# Side-chain replacements in a minibinder against nucleoside-diphosphate kinase

The surface this binder covers, on a nucleoside-diphosphate kinase from Gammaproteobacteria, is made of helices and loops that mix aromatic, polar and charged side chains. The binder is a helical protein of 86 residues. All structures and binding outcomes here are computed predictions, not measurements.

Target sequence: MLEKSLILIKPDAVHRGLVGKIITEFEEKGFKIHNIRSLVLNDEDFYFLYPKILGKPFHKQFKTVMQSAPSTLLVLSGHNALGSIFNFAGAYSNPEEDTTRSIRQKYSVWTGADVIHRAADSNEAMKQIAYFFDEVCEYRHNNEAFMAKEYWEPNV

Starting binder sequence: MTEVQRLADRLERALDEGTAKTDEEKYAVLFSLGFLAGRHPDEDPRIPRLKARAQEQFRQPLDDLDDFLDGGGNPEAAAERAARRQ

Computed backbone of the complex, before any changes:
């Protein structure tokens, strides 16, 4: 089943020049890129992504970091993309708890510099994709679609 | 002295003197160290030591932030992860 999800490469990773490296990791894992977008999150964007941050003692500092540079957003597809992206991005923001070869295990400095946001479930993925992208760029055909038409159709 | 070394000096004093009293102040230290360690990891040899000190001194603030980020900002997912920590 080819699901779609959203990831956001956070400003801490962008400041460190990790955007290309992180995109490469997802492509090497076999995920398909549908859309890429760069933006500096405004207040509406930030509170859309993190509505439950109100009242948290890290609210001010986290907002400052998340608005300090462009974020890079991707729409990805693949088999079980929600579960696969969640695990590959890293289930834990603390890299000491993550023993896999996840993005966070490889690149995260620690909790406050965890490089990547990923949608937690299908409902959030759908909402986040629709919020940030007017349309999803769909793959029309499989690899065989690049072959000349005479190879796919019988002679008449 | 570089700007990174001056920042490291200020962060070290804050940890030595315990000047971060509120949770908000503790997160200011933690996020500043995250920037320093991520963007300029090799510019001051104190950085790994400062990380270790902050992790030990501010354990609960870090765990609270981990729980929020691990849930993707979703309180139900964060609560489930916090329960698993015990």
């Amino acid at each position: 089943m080819l699901e779609k999800s959203l990831i956001l490469i956070k400003p801490d990773a962008v400041h460190r020049g990790l955007v290309g490296k992180i995109i490469t990791e997802f492509e090497e894992k076999g995920f398909k890129i549908h859309n890429i977008r760069s933006l500096v999150l405004n207040d509406e964007d930030f509170y859309f992504l993190y509505p439950k941050i109100l009242g948290k003692p890290f609210h001010k500092q986290f907002k400052t970091v998340m608005q300090s540079a462009p974020s890079t957003l991707l729409v990805l597809s693949g088999h079980n993309a929600l579960g696969s992206i969640f695990n590959f991005a890293g289930a834990y923001s603390n890299p000491e708890e993550d023993t896999t070869r996840s993005i966070r295990q490889k690149y995260s400095v620690w909790t406050g510099a965890d490089v990547i946001h990923r949608a937690a479930d299908s409902n959030e993925a759908m909402k986040q994709i629709a919020y940030f992208f007017d349309e999803v760029c769909e793959y029309r055909h499989n690899n065989e679609a690049f072959m000349a038409k005479e190879y796919w159709e019988p002679n008449v | 002295m570089t700007e990174v070394q001056r920042l490291a000096d200020r962060l070290e004093r804050a940890l030595d003197e315990g000047t971060a009293k509120t949770d908000e102040e503790k997160y200011a230290v933690l996020f500043s160290l995250g920037f320093l360690a991520g963007r300029h990891p090799d510019e001051d040899p104190r950085i790994p030591r400062l990380k270790a000190r902050a992790q030990e001194q501010f354990r609960q603030p870090l765990d609270d932030l981990d729980d929020f980020l691990d849930g993707g900002g979703n309180p139900e997912a964060a609560a489930e992860r916090a329960a698993r920590r015990q």

Every replacement is in the binder, and each variant is built on the best design so far.

## 1. Y27I and L65S

Binder Tyr27, in helix 2, lies against target Pro57, Phe58 and Gln61, while binder Leu65, in helix 4, meets target Phe58 and Thr111. Do Y27I and L65S sacrifice binding strength?

Yes, a great deal of predicted strength is lost, and the starting design stays. The variant cannot be placed reliably on the target. Shrinking both side chains probably strips cover from target Phe58, though their effects cannot be separated here.

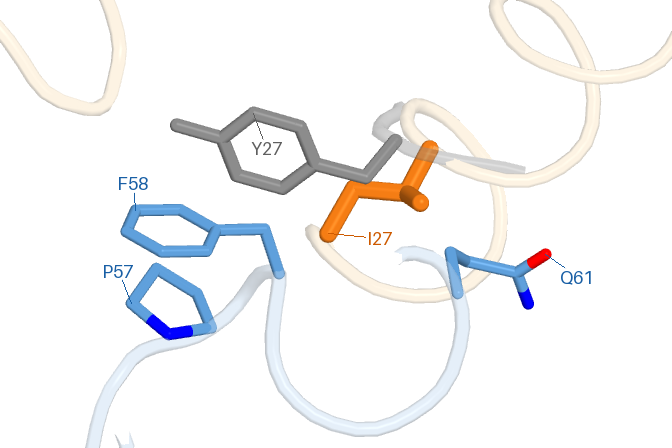
Y27I is overlaid on the earlier pose, with the old side chain gray, the new one orange, and target Pro57, Phe58 and Gln61 blue. In every panel, a dashed line is a polar contact in that particular model; a bond that most other predictions lack is treated as absent in the text.

## 2. A28D and D66A

Binder Ala28, in helix 2, grazes target Gln61. Binder Asp66, in helix 4, hydrogen-bonds to target Ser93 and Thr111 but sits near target Glu97. Is A28D with D66A a gain, a loss or neutral for binding?

It is a predicted gain, and both replacements are kept. Binder Asp28 and the backbone of binder Glu24 now hydrogen-bond to target Gln61, while Ala66 only brushes its neighbors. The new bonds, relief of charge repulsion, or both may be responsible.

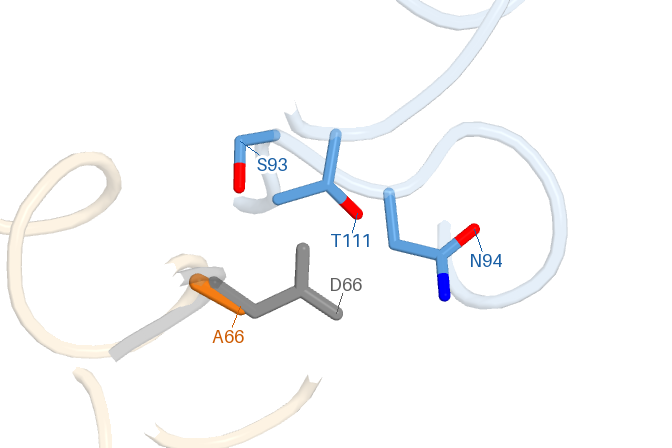
D66A is shown with target Ser93, Asn94 and Thr111.

## 3. L62V and R81Y

Binder Leu62, in helix 4, rests on target Trp110 and Thr111. Binder Arg81, in helix 5, touches target Phe86 and bonds to the backbone of target Ala120, close to the like charge of target Arg118. Should L62V with R81Y be considered a downgrade?

No, it is a predicted upgrade, and both are carried forward. Val62 hardly reaches target Thr111, while Tyr81 stays against target Phe86. Removing a positive charge near target Arg118 may help, although this pair alone cannot show that.

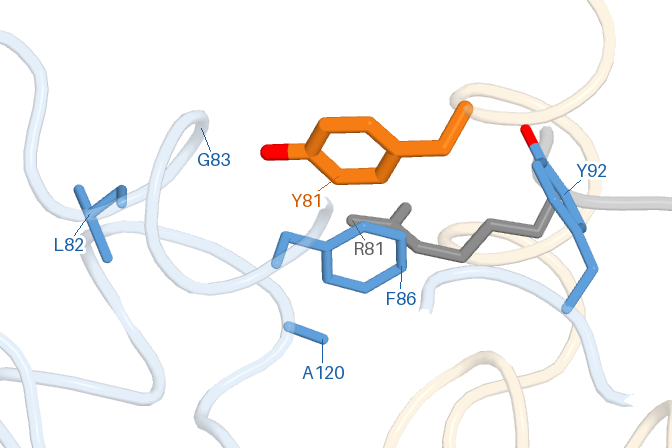
R81Y is shown with the old binder overlaid on the new pose, near target Phe86, Tyr92 and Ala120.

## 4. L69W and N74I

Binder Leu69, in helix 4, contacts target Phe62, and its backbone bonds to target Arg104 and Arg118. Binder Asn74, in a loop, skims target Lys52, Ala120 and Asp121. Would the variant with L69W and N74I outcompete the best design so far?

No, it is predicted to lose by a wide margin and is dropped. No dependable bound arrangement emerges. Tryptophan may be too bulky for the leucine's space, but the loop replacement could also contribute.

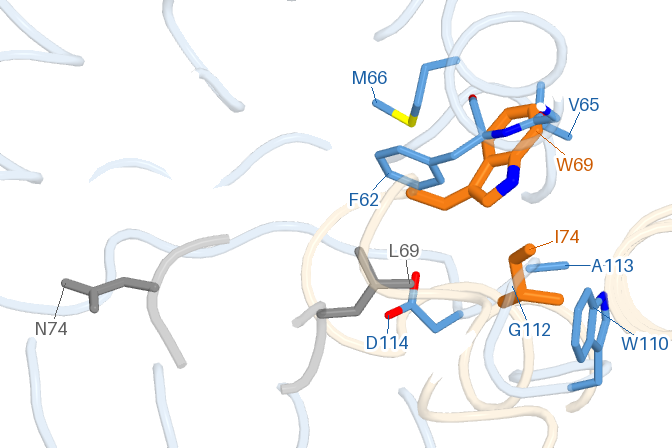
L69W and N74I are overlaid on the earlier pose, with target residues including Phe62, Val65, Trp110 and Asp114.

## 5. F68W

Binder Phe68, in helix 4, nestles among target Tyr50, Lys52, Ile53 and Phe58. Does F68W give up binding strength?

No, predicted strength improves, and F68W is kept. Trp68 retains those partners and also reaches target Lys56. The larger ring probably covers more of this patch, where the carbon chains of lysines extend the nonpolar surface. Elsewhere, binder Phe35 gains contact with target His15, and binder Tyr81 leaves target Phe86.

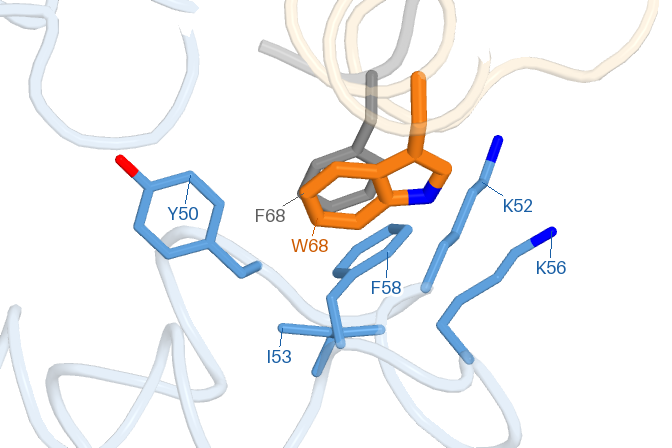
F68W is shown with target Tyr50, Lys52, Ile53, Lys56 and Phe58.

## 6. A37M and G38W

In binder helix 2, Ala37 and Gly38 lightly touch target Val109, and Gly38 also grazes target Arg16. Does A37M with G38W count as a gain, a loss or neutral?

It is a predicted loss, and neither is kept. Both new side chains meet target Val109, and Trp38 also reaches target Asp12, His15 and Arg16. However, binder Phe35 and Arg39 lose their packing against target His15, so the added bulk may displace better contacts than it makes.

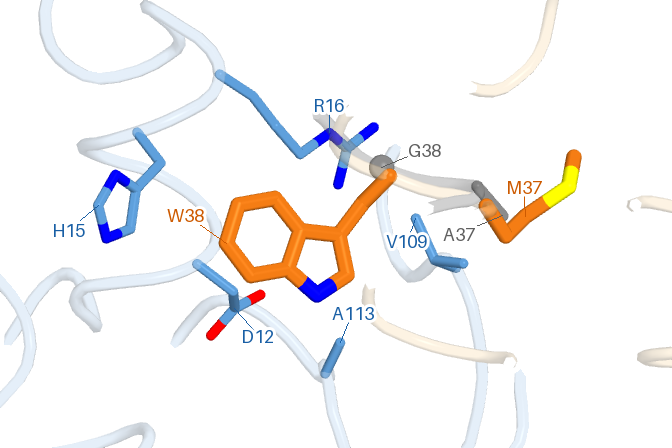
G38W and A37M are shown with target Asp12, His15, Arg16 and Val109.

## 7. V62L

Binder Val62 makes only glancing contact with target Asn94, Trp110 and Thr111. Is V62L, which restores the starting residue, a downgrade?

No, it is essentially a lateral move in predicted binding, and Val62 stays. Leucine sits more fully against target Trp110 and Thr111, while binder Phe35 loses target His15. Since either residue serves here, R81Y is the likelier source of the gain in variant 3.

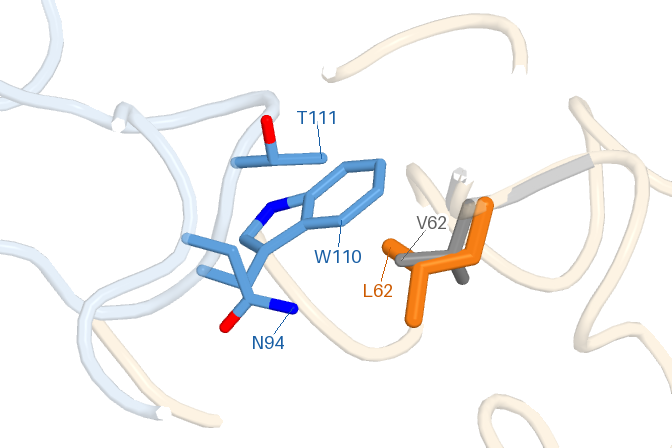
V62L is shown with target Asn94, Trp110 and Thr111.

## 8. Y27F

Binder Tyr27 lies against target Pro57, Phe58 and Gln61, and Y27F removes only its hydroxyl. Would this variant beat the best design so far to the target?

No, it would be expected to lose, so tyrosine stays. Phe27 touches the same residues, which leaves the result unexplained by contacts. The hydroxyl may suit the partly polar surroundings.

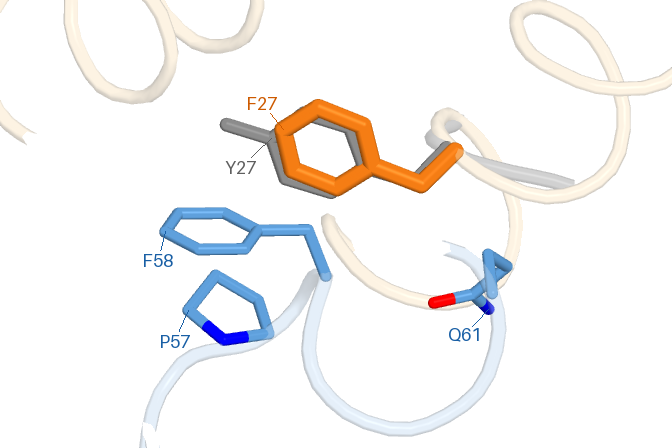
Y27F is shown with target Pro57, Phe58 and Gln61.

## 9. W68F and L69F

Binder Trp68 covers target Tyr50, Lys52, Ile53, Lys56 and Phe58, while binder Leu69 meets target Phe62 and Ser93. Do W68F and L69F cost binding strength?

Yes, predicted strength falls sharply, and both are discarded. Phe68 loses target Tyr50, and Phe69 keeps target Phe62 but loses target Ser93. Undoing F68W probably explains part of the drop, and a rigid ring at position 69 may add to it.

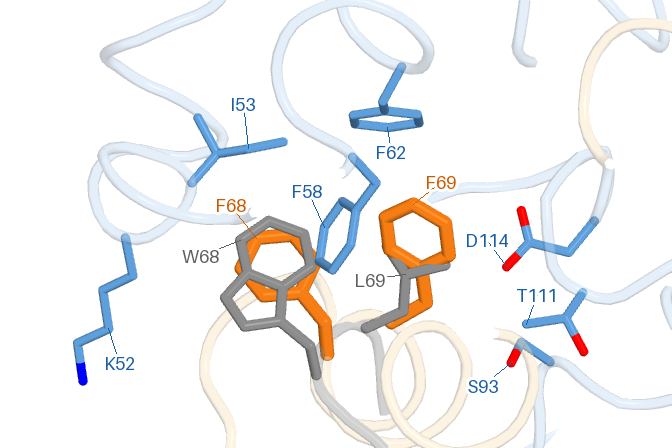
W68F and L69F are shown with target residues including Ile53, Phe58, Phe62 and Ser93.

## 10. L65T

Binder Leu65 sits among target Phe58, Trp110 and Thr111. How should L65T be classed: gain, loss or neutral?

It is a large predicted loss, and leucine stays. Modelling gives no trustworthy placement of the variant. Threonine is shorter, more polar and less favorable in a helix, so it probably fails to fill the space between the target's rings. This also fits the result with serine in variant 1.

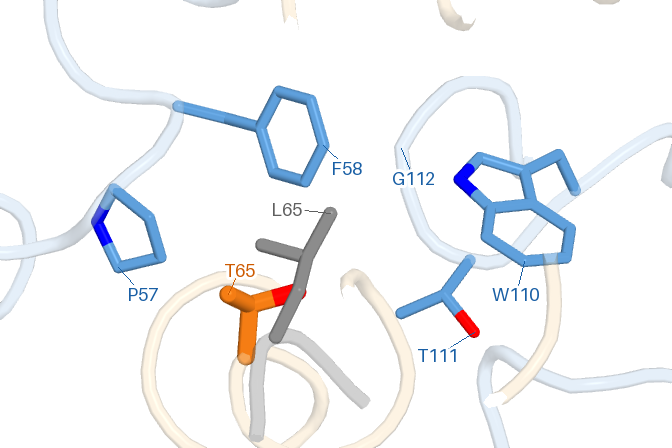
L65T is shown with target residues including Phe58, Trp110 and Thr111.

## 11. K51I

Binder Lys51, in helix 3, leans on target Val109 and hydrogen-bonds to its backbone. Should K51I be regarded as a downgrade?

Yes, it is a predicted downgrade and is not kept. Binder Ile51 and Gln55 now touch target Trp110, but an isoleucine side chain cannot donate a hydrogen bond. The added packing apparently does not repay the lost link to target Val109.

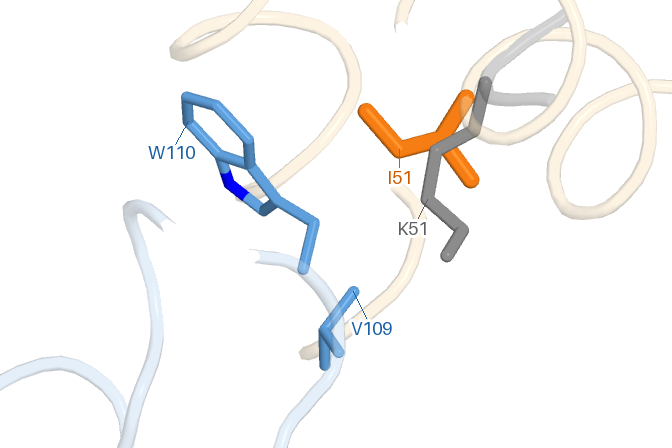
K51I is shown with target Val109 and Trp110.

## 12. P41G and G73D

Both positions lie in binder loops: Pro41 has no lasting contact with the target, and Gly73 just brushes target Lys52. Would the variant with P41G and G73D outcompete the best design so far?

No, it is predicted to lose and is set aside. Asp73 rests against target Lys52, with no salt bridge evident. The contacts do not explain the loss, though adding a glycine to one loop and removing one from another could alter the shape of either.

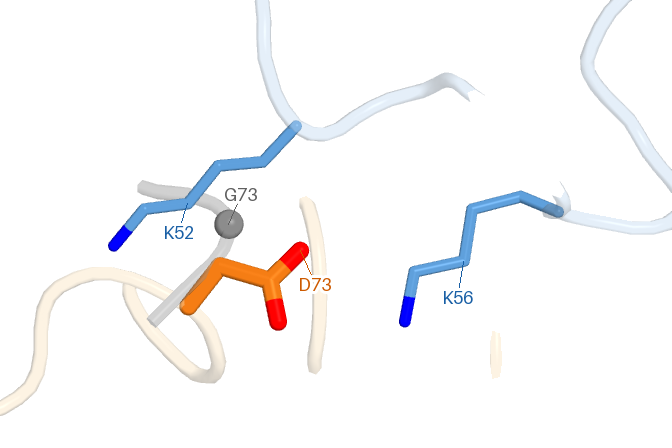
G73D is shown with target Lys52 and Lys56.

## 13. T2S and P41A

Binder loop residues Thr2 and Pro41 make no consistent contact with the target. Do T2S and P41A sacrifice binding strength?

No, predicted strength is about the same, and the best design so far is unchanged. Neither new residue engages the target. Proline therefore seems dispensable at position 41, suggesting that variant 12 suffers from G73D, from glycine's particular flexibility, or from both.

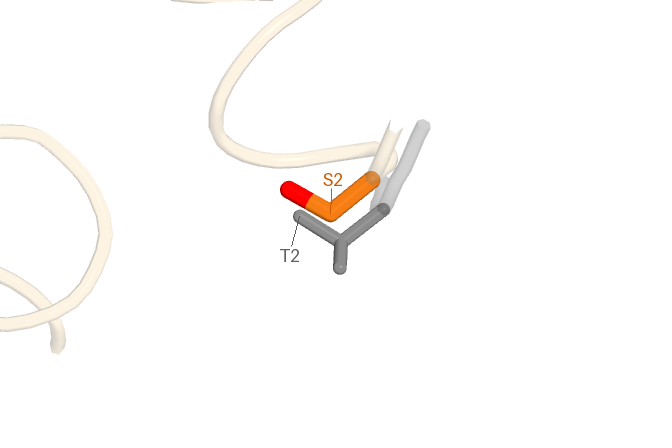
T2S is shown with no target residue close enough to draw.

## 14. W68M

Binder Trp68 spreads across target Tyr50, Lys52, Ile53, Lys56 and Phe58. Is W68M a gain, a loss or neutral?

It is a predicted loss, so tryptophan stays. Met68 keeps target Ile53 and Phe58 and adds target Phe62, but gives up the tyrosine and lysines. As with phenylalanine, the smaller side chain seems to cover this broad patch less well.

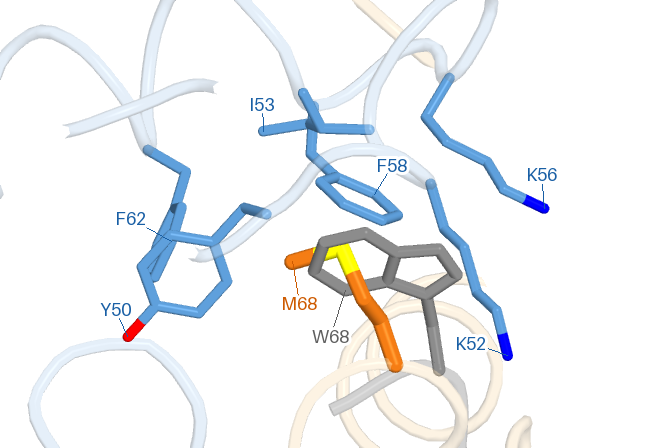
W68M is shown with target Tyr50, Lys52, Ile53, Lys56, Phe58 and Phe62.

## 15. G38A and L69D

Binder Gly38 grazes target Arg16 and Val109, and binder Leu69 contacts target Phe62 and Ser93. Does G38A with L69D amount to a downgrade?

Yes, the predicted downgrade is large, and neither is kept. Ala38 meets target Val109. Asp69 forms salt bridges with target Lys10 and Arg104, but lies near the negative target Asp114 and loses leucine's packing. Repulsion and the cost of shedding water may outweigh the bridges, although G38A could share the blame.

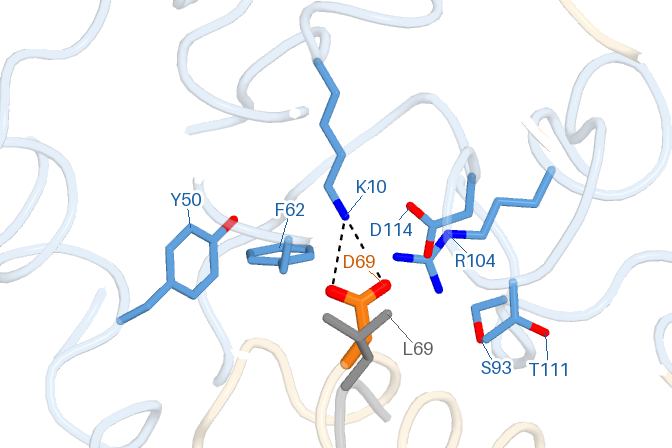
L69D is shown with target residues including Lys10, Phe62, Arg104 and Asp114.

## 16. L69V and Y81W

Binder Leu69 touches target Phe62 and Ser93, and binder Tyr81 now rests on target Tyr92. Would the variant with L69V and Y81W outcompete the best design so far?

No, it would be expected to lose, and it is not adopted. Val69 keeps target Ser93 but loses target Phe62. Trp81 shifts to target Phe86 and bonds to the backbone of target Ala120, while binder Trp68 loses target Lys52 and Lys56. Valine may be too short, but neither replacement is tested alone.

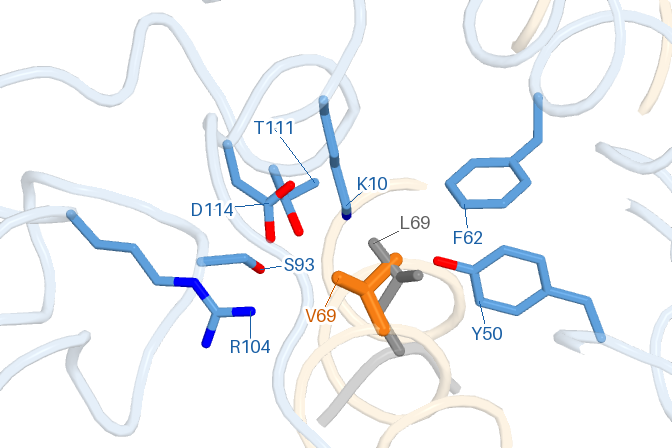
L69V is shown with target residues including Phe62, Ser93 and Thr111.

## The resulting design

The best design overall is variant 5, which carries A28D, L62V, D66A, F68W and R81Y. Its predicted binding is far better than that of the start, and its interface is modelled with confidence.

Final binder sequence: MTEVQRLADRLERALDEGTAKTDEEKYDVLFSLGFLAGRHPDEDPRIPRLKARAQEQFRQPVDDLADWLDGGGNPEAAAEYAARRQ

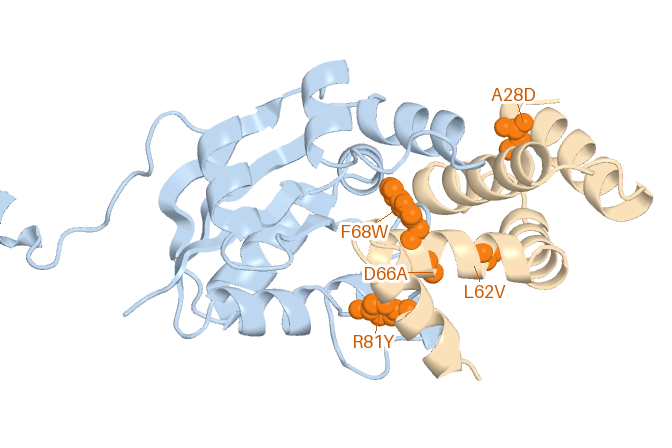
The final complex is shown with the target pale blue, the binder pale orange, and side chains that differ from the start as orange spheres.

## What this target wants from a binder

The predictions favor a largely nonpolar core on binder helices 2 and 4. Around target Phe58, they prefer tyrosine at binder position 27, leucine at 65 and tryptophan at 68. Binder Leu69 meets target Phe62, and every variant replacing it fares worse, though always alongside another replacement. Binder Leu30 and Phe31 cover target Trp110 but are untested.

Around that core, the predictions favor lysine at binder position 51, bonded to the backbone of target Val109. With less certainty, since they arrive in paired replacements, they favor aspartate at 28 facing target Lys60 and Gln61, and uncharged residues at 66 and 81. Binder position 62 accepts valine or leucine.

They argue against small polar residues at binder position 65 and smaller side chains at 68, and probably against rings or negative charge at 69 and bulk at 37 and 38. New contacts, even salt bridges, need not improve predicted binding when they displace packing that already fits.